# Designing a helical minibinder against adenylate kinase

A surface rich in lysine and arginine poses a chemical problem. Its long, charged side chains are flexible and well solvated, so a binder must compensate for the water it displaces. This site on adenylate kinase from the Parcubacteria group mixed such residues with acidic groups, nonpolar side chains and exposed backbone.

Target sequence: MHGKTFVFFGTVGSGKGTQVKLLREYLSKKDGRECVYAGTGEGFRTILESGSYAGKLLHEKMHRGGLVDDFFANAIVADLLSSKISPEKHLIVDGYPRTVEQSKVFEAMMKFYQHDDIKIIFIELSEEKAMKRTLARGRHDDTPEGLAKRFEEYKNNVIPAMNYFKNKPGYQIFTINGEQTVEDVHKDIIKALNF

Starting minibinder: SEYLKLMEEAKEAYEKVAKQVDYLKEQIDFAGTLLPEHKEEFEEILEEFIEKAFKNAFDEAAVEEAEDDLIDKVWDILEENGAVEAFLKRYF

Modelled complex:
């Protein structure tokens, strides 16, 4: 039995990170397989802190509010997978893909690694609920511009990136109601995945 | 020891809740400047959050539920008085 591949998408403020953590814990207890986590955040931080020419350029672009180029996100994920992926391990991908171009690269990577059962978990909130939760938490971007950019990126890039996989063989999108308690969202994820 | 680990976890939990109280107090105070006639009501909503959050400080989901309850109540008052847009101008 192969390890399973999970890709998390979520409306801004959906608590996606908490659900990733809960699924990792559940899978570990269920079958004892190692779960590889492929998130772009750590890879970006490593490059930013490296002191390299690339890190300096990336820092300047992000400081000016620019979007990180697709090739950077692609390179980080490709590197993580090349060192950690294997057929017996579960894979959770978080924060990637975030554009249609990244989705095309991700699809190519999954074909290369012979992963053909990709489960996309979309945790959905209404725009109003997403805004309420984001304002209530105060954990993300303290500035008005930062918050607005996150909602705009979600709408214009992330949703199309997820929809790229709609009707693609080997990909299933599971839409989960995020307007529930953390426990009930987790239960719905487990139920949808039909373990 | 297990006792010392539990004490450290408790300290971290209460500090996290305290930071949330400071943040939400700022939001409540701002809502009160927009709707001075509802200032006491906003303060009561904050007090309810403080009680629930500290009582359940070890349960992150319960704290988040209390945060959701607070913002829903504040939002309802803002919406009933046409102040949602003004409240959001700090963020958009």
């Amino acid at each position: 039995m192969h390890g399973k591949t999970f890709v998390f998408f979520g409306t801004v403020g959906s608590g996606k990170g908490t659900q990733v953590k809960l699924l990792r814990e559940y899978l570990s207890k269920k079958d004892g397989r190692e779960c590889v986590y492929a998130g772009t955040g750590e890879g970006f931080r490593t490059i930013l802190e490296s002191g390299s020419y690339a890190g300096k350029l990336l820092h300047e672009k992000m400081h000016r509010g620019g979007l990180v180029d697709d090739f950077f996100a692609n390179a980080i994920v490709a590197d993580l997978l090349s060192s950690k992926i294997s057929p017996e391990k579960h894979l959770i991908v978080d924060g990637y893909p975030r554009t249609v171009e990244q989705s095309k690269v991700f699809e190519a990577m999954m074909k290369f690694y012979q992963h053909d059962d990709i489960k996309i978990i979309f945790i959905e909130l209404s725009e109003e609920k997403a805004m309420k939760r984001t304002l209530a938490r105060g954990r993300h971007d303290d500035t008005p511009e930062g918050l607005a950019k996150r909602f705009e990126e979600y709408k214009n890039n992330v949703i199309p990136a997820m929809n790229y996989f709609k009707n693609k063989p080997g990909y299933q999108i599971f839409t989960i109601n995020g307007e529930q308690t953390v426990e009930d969202v987790h239960k719905d994820i487990i139920k949808a995945l039909n373990f | 020891s297990e006792y010392l680990k539990l004490m450290e976890e408790a300290k971290e939990a209460y500090e996290k809740v305290a930071k949330q109280v400071d943040y939400l107090k700022e939001q409540i105070d701002f809502a009160g400047t927009l709707l001075p006639e509802h200032k006491e009501e906003f303060e009561e909503i904050l007090e309810e959050f403080i009680e629930k959050a500290f009582k359940n400080a070890f349960d992150e989901a319960a704290v988040e539920e209390a945060e959701d309850d607070l913002i829903d109540k504040v939002w309802d008052i803002l919406e009933e008085n046409g102040a949602v847009e003004a409240f959001l101008k700090r963020y958009f």

Every structure and binding outcome described here was computed, and none was measured.

In the starting model, binder helix 1 met the target backbone around L135 to G138. Helix 3 faced the target's K129, K132, R133 and R137, while helix 4 and the tail covered its M131, L135 and L147. The binder had 92 residues, so any higher number belongs to the target. Each step edited the current lead, meaning the best binder so far, and was judged against it.

## Helix 1, helix 4 and the tail

In step 1, E12->K + R90->K + Y91->F was predicted to weaken binding greatly. On helix 4, Y91 had rested against target L135 and L147 and R90 had grazed P144, while E12 on helix 1 had no lasting partner. The variant could not be placed reliably, so the loss could not be traced to the missing tyrosine hydroxyl or to either lysine.

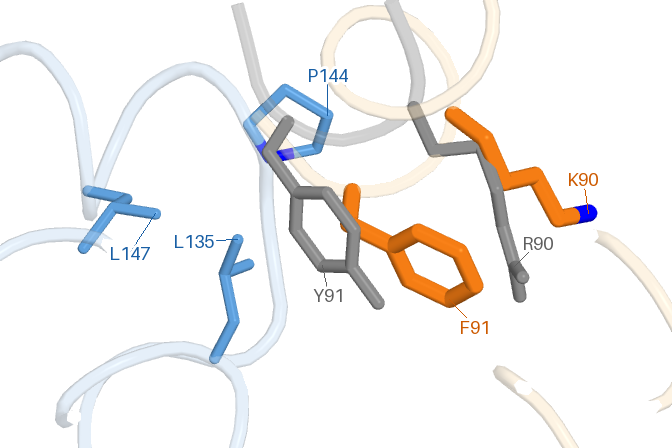
Y91->F and R90->K overlaid on the earlier pose near target L135, P144 and L147, with old side chains gray, new ones orange and target residues blue. Each close-up shows one of several predicted models, with close polar atoms joined by dashes; the description keeps to bonds found in a majority of the models.

Step 2, K16->I + A61->Y + F92->R, also gave much weaker predicted binding. Only F92, in the tail, had made steady contact, with target M131, L147 and A148. A charge may have suited that nonpolar patch poorly, but no dependable complex emerged to support this inference.

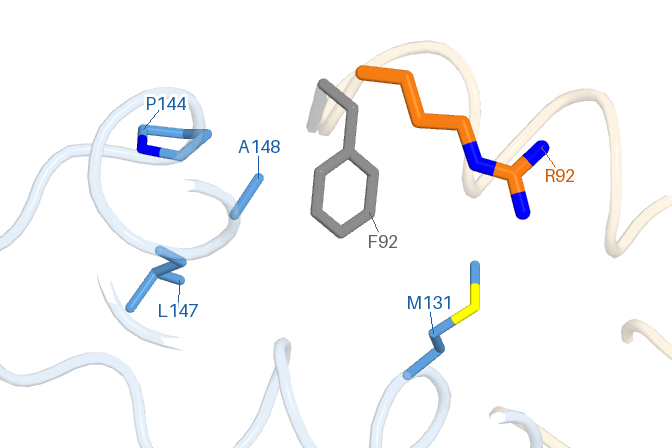
F92->R beside target M131, P144, L147 and A148.

With Y23->M + I71->W + Y91->F, step 3 was predicted to bind far more weakly. Y23 on helix 1 had hydrogen-bonded to the backbone of target L135, which methionine could hardly reproduce. I71 on helix 3 had fitted against K132 and A136, where tryptophan may have been too bulky. The new arrangement was too uncertain to confirm either idea.

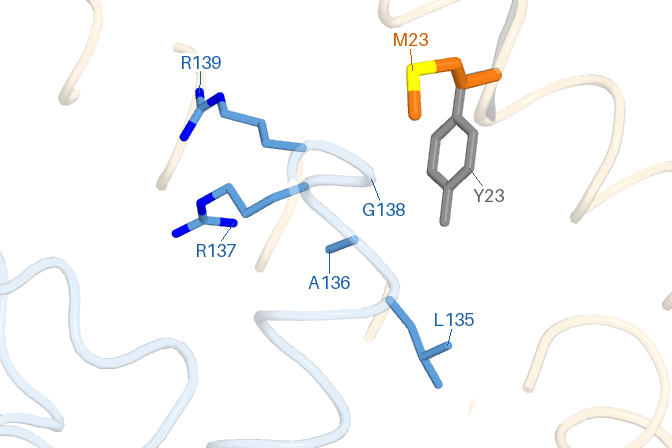
Y23->M overlaid on the earlier pose, along target L135 to R139.

Step 4 tried Q20->H + F87->Y + R90->H, and predicted binding weakened sharply. Q20 on helix 1 had hydrogen-bonded to the backbone of target A136 and R137, whereas F87 and R90 had only brushed L135 and P144. Histidine may have lacked glutamine's reach, though the model gave no trustworthy placement.

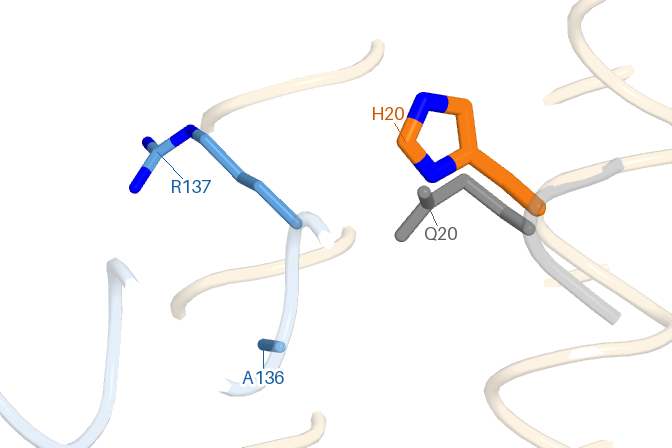
Q20->H next to target A136 and R137.

## Helix 3 and its neighbor, helix 1

In step 5, E65->Q + D72->E was predicted to strengthen binding, and the variant replaced the starting design as the current lead. Both edits lay on helix 3. E65 had lacked a steady partner, but neutral Q65 lay against target T181 and hydrogen-bonded to the V182 backbone. E72 kept the salt bridges to K129 and K132 and, one methylene longer, also leaned on K129. Binder E60 and E64 gained polar links to target K21 and T18, respectively. Neither edit could be credited alone.

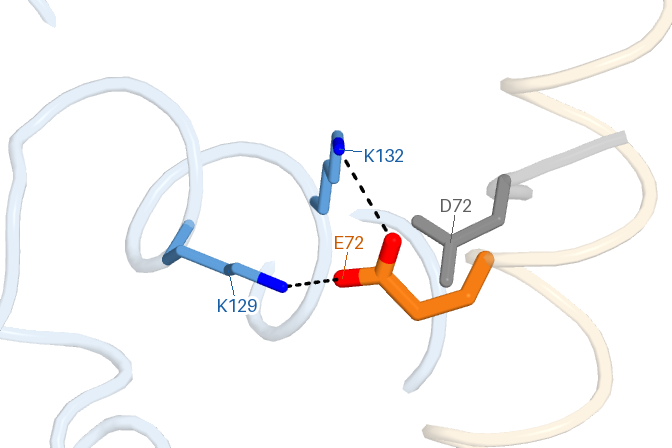
D72->E with target K129 and K132.

Step 6, L24->Y, was predicted to weaken binding severely. This helix 1 leucine had sat against target A136. The larger phenol ring perhaps fitted poorly so near the target backbone, but its position could not be established.

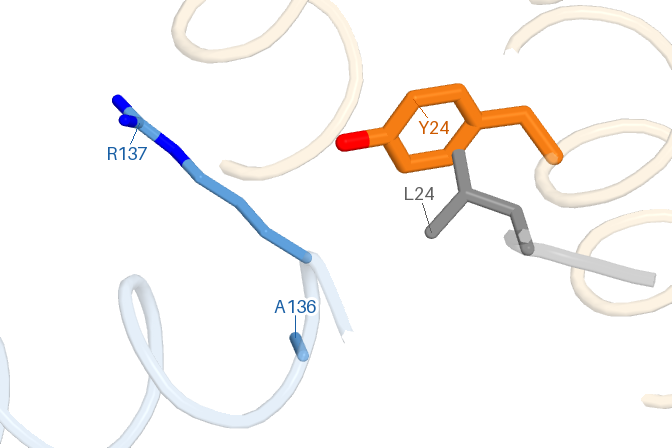
L24->Y near target A136 and R137.

The N81->H variant of step 7 was predicted to bind more tightly and became the current lead. Neither residue at this helix 3 position held a target contact, so the gain had no direct explanation. The binder shifted, bringing K19 against target H140, Y23 against R139, and Q20 to the backbone of G138 instead of R137. L24 eased away from A136, and E60 lost its bridge to target K21.

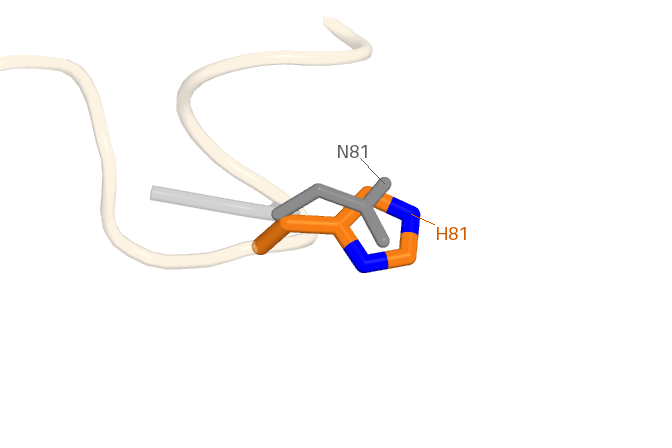
N81->H, with no target residue near enough to draw.

For K19->P + Q20->K + L24->Y in step 8, predicted binding was much weaker. P19 still touched target H140 and Y24 gained a hydrogen bond to the A136 backbone, but K20 lost glutamine's bonds to A136 and G138. That loss, proline's tendency to disrupt helices, or tyrosine's bulk could each have contributed.

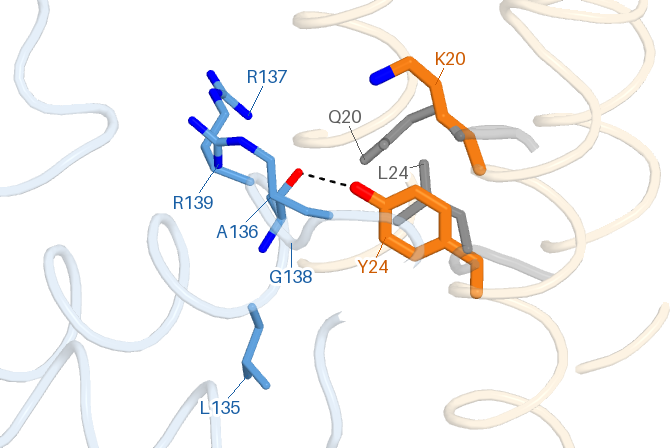
Q20->K and L24->Y along target L135 to R139.

Step 9 made Q20->R alone, which was predicted to weaken binding. Arginine bonded to the backbone of target A136 and R137, rather than A136 and G138, and lay along R137. The binder moved, regaining links to target T18, K21 and A136, but K19 left H140 and Y23 lost its packing with L135 and R139. In this setting the exchange was apparently unfavorable.

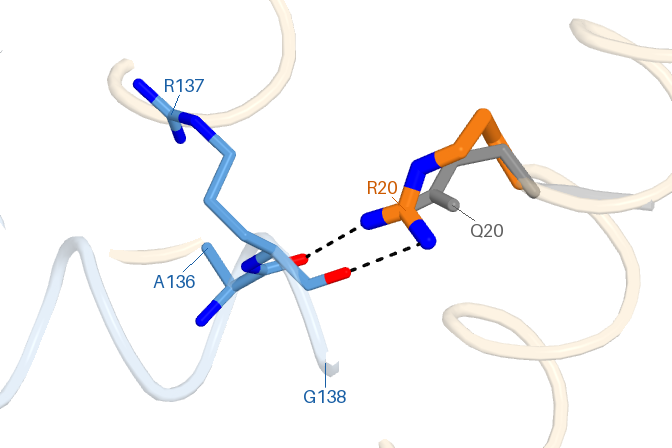
Q20->R near target A136, R137 and G138, with the old binder overlaid on the new pose.

Q20->L + Y23->Q + I71->V, in step 10, was predicted to bind far more weakly. Leucine could not supply Q20's hydrogen bonds, glutamine lacked the ring that Y23 had laid against target L135, G138, R139 and L147, and valine offered less surface to K132 and A136. These remained possible causes only, since no reliable complex was found.

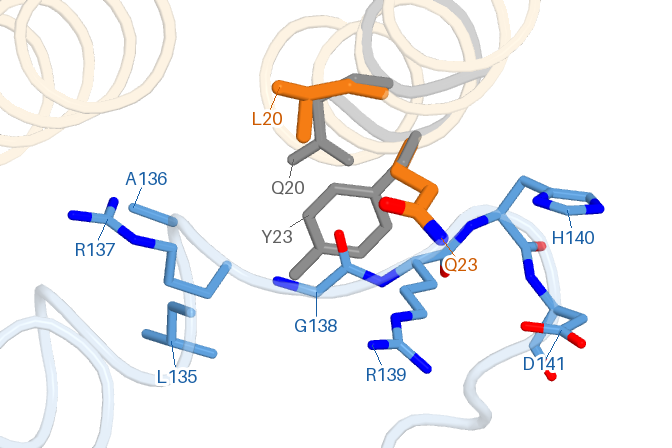
Y23->Q and Q20->L overlaid on the earlier pose, beside target L135 to D141.

In step 11, E64->I weakened predicted binding. On helix 3, isoleucine kept the contact with target R137 and added one with target T18. As the binder shifted, E60 and Q65 recovered their earlier partners, but helix 1 lost contacts along G138 to H140. Removing an acid beside an arginine may also have been costly.

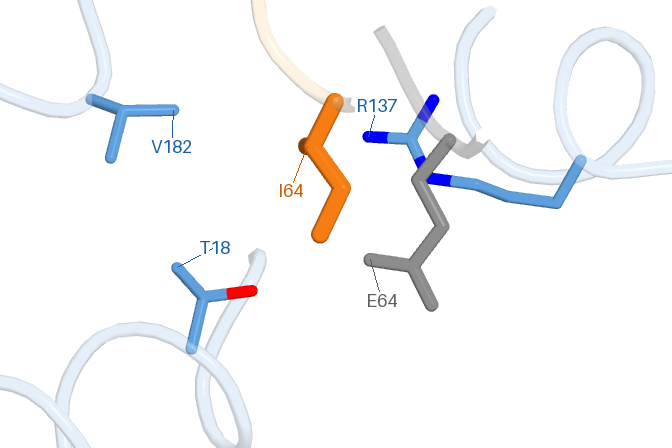
E64->I among target T18, R137 and V182.

## The nonpolar patch around target M131 and L135

Step 12 combined Q20->M + Y91->Q + F92->I and was predicted to weaken binding greatly. Y91 had covered target L135, P144 and L147, and F92 had met M131, A148 and F151. Both rings disappeared along with Q20's hydrogen-bonding amide, and the resulting model was too uncertain to separate their effects.

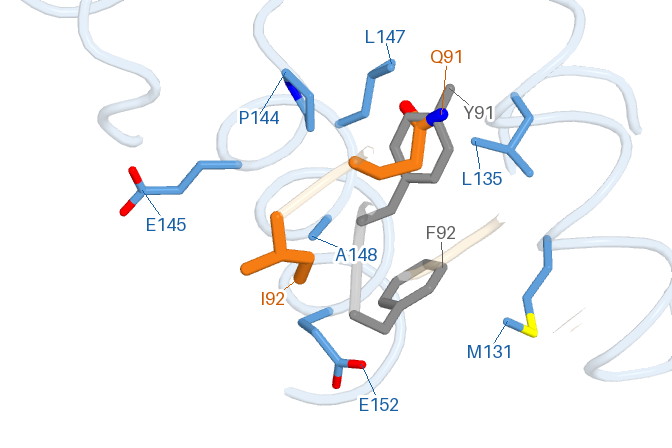
Y91->Q and F92->I overlaid on the earlier pose, near target M131, L135, P144, L147 and A148.

After K19->R + L24->F + L88->T in step 13, expected binding was again far weaker. L88 on helix 4 had rested on target M131, while K19 had met H140 and L24 had skimmed A136. Small, polar threonine may have been a poor partner for methionine, or phenylalanine too large at position 24. The variant had no convincing placement.

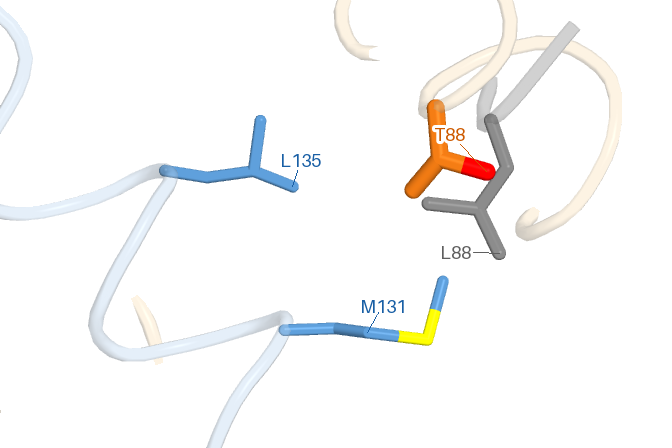
L88->T overlaid on the earlier pose, facing target M131 and L135.

Step 14, F92->L, left predicted binding about the same and was not kept. Leucine gave up the ring's contacts with target M131, A148 and F151 and only grazed T143 and P144. The binder shifted, losing some helix 1 contacts but restoring L24 to A136 and E60 to target K21. An aromatic ring thus seemed dispensable here.

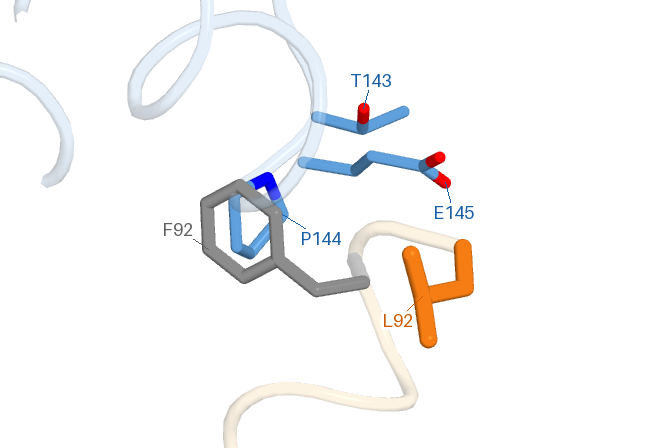
F92->L near target T143, P144 and E145, with the old binder overlaid on the new pose.

## The middle of helix 3 and the flanking contacts

In step 15, D68->Y + K89->R + Y91->F was predicted to strengthen binding, and all three edits entered the current lead. D68 had formed salt bridges with target R133 and R137, whereas Y68 lay against R133 and V182. R89, like K89, had no steady partner, and F91 lost the contacts that tyrosine had made. In the shifted pose, A61 met target L22 and L24 returned to A136, although helix 1 loosened elsewhere. Ring packing plausibly repaid the lost salt bridges, but Y68 was never tested alone.

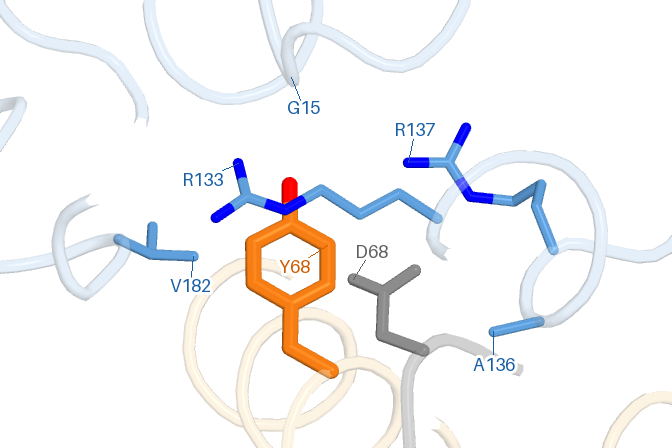
D68->Y among target G15, R133, A136, R137 and V182.

The I71->A variant of step 16 was predicted to bind much more weakly. Isoleucine had spanned target K132 and A136, while alanine reached only K132. This single edit suggested that nonpolar bulk was needed to fill the space between the two helices.

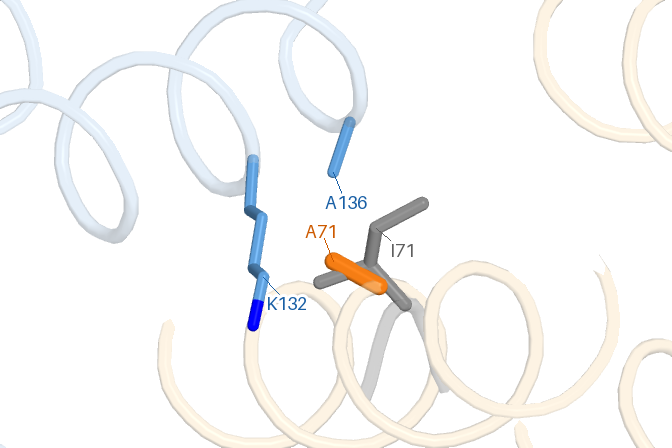
I71->A opposite target K132 and A136.

Step 17, E79->K + F92->L, made little difference to predicted binding, and the current lead stood. Lysine removed a like-charge pairing between helix 3 and target E128 but scarcely reached that residue. L92 touched P144 more lightly than F92 had. Relieving the apparent repulsion brought no evident benefit in this pair.

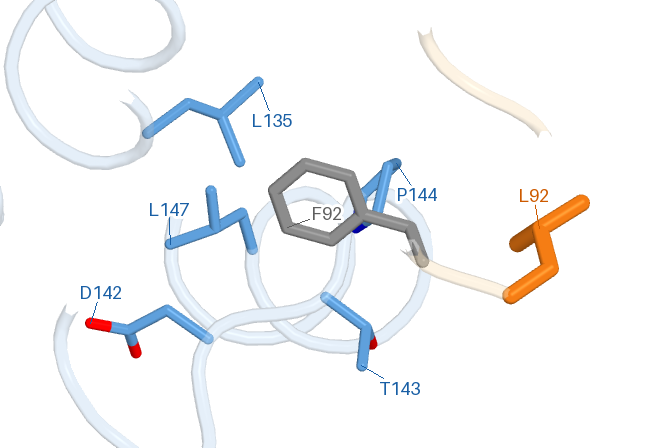
F92->L beside target L135, P144 and L147.

With Q20->R + L24->H + F92->L, step 18 was predicted to bind more tightly, and the edits were kept. Q20 had bonded to the backbone of target A136, and R20 reached that of R137 too, despite their like charges. H24 preserved leucine's contact with A136 and added a backbone hydrogen bond. L92 nestled among T134, L135, P144 and L147, where F92 had met only P144. Binder Q27 also gained a bond to the L135 backbone. On an earlier lead, Q20->R alone had been unfavorable and F92->L neutral, so the gain may have come from H24, the combination or the altered background.

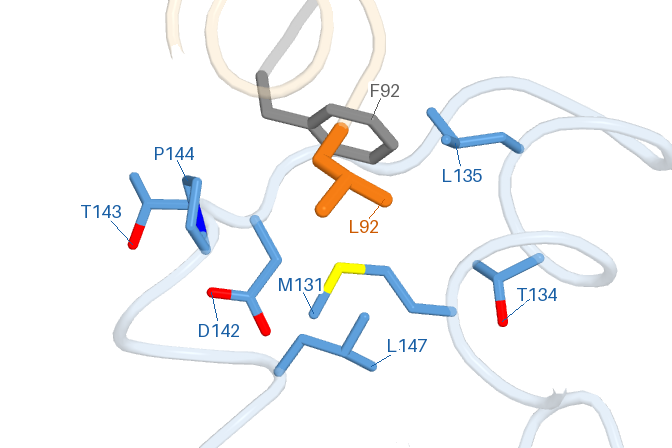
F92->L near target T134, L135, P144 and L147, with the old binder overlaid on the new pose.

## The whole interface

The step 18 design was the best overall and was predicted to bind far more tightly than the start, with a confidently modelled interface. It carried Q20->R + L24->H + E65->Q + D68->Y + D72->E + N81->H + K89->R + Y91->F + F92->L.

Final sequence: SEYLKLMEEAKEAYEKVAKRVDYHKEQIDFAGTLLPEHKEEFEEILEEFIEKAFKNAFDEAAVEQAEYDLIEKVWDILEEHGAVEAFLRRFL

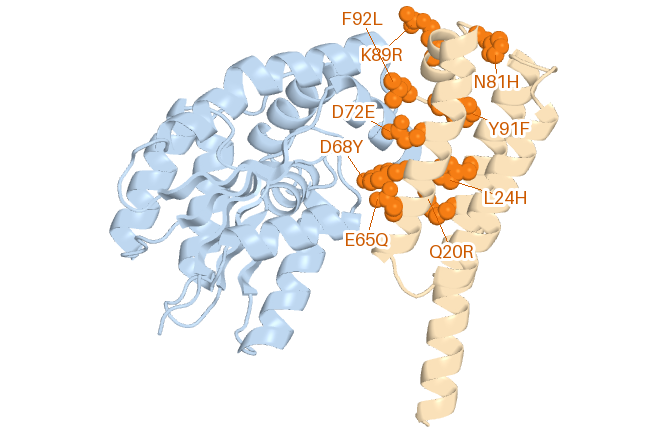
The final complex, with the target pale blue, the binder pale orange and side chains that differ from the start shown as orange spheres.

The predictions favored a helix 3 with a nonpolar center and acidic flanks. The clearest evidence was for isoleucine at 71, against target K132 and A136, with Y68 and W75 on either side. Around them, E60 paired with target K21, E64 and E67 with R137, and E72 with K129 and K132, while neutral Q65 reached the V182 backbone. H81 was favored without touching the target.

On helix 1, the favored side chains at 20, 23, 24 and 27 could donate hydrogen bonds to the target backbone from L135 to R137. Nonpolar residues at 87, 88 and 92 covered the patch around target M131, L135 and L147, and R89 paired with E145 at its edge.

As single edits, alanine at 71, tyrosine at 24 and isoleucine at 64 were disfavored, and arginine at 20 was favored only in combination. The predictions also cautioned against proline in helix 1, replacing Y23, and polar or charged residues at 88, 91 or 92, although those warnings rested on edits made together.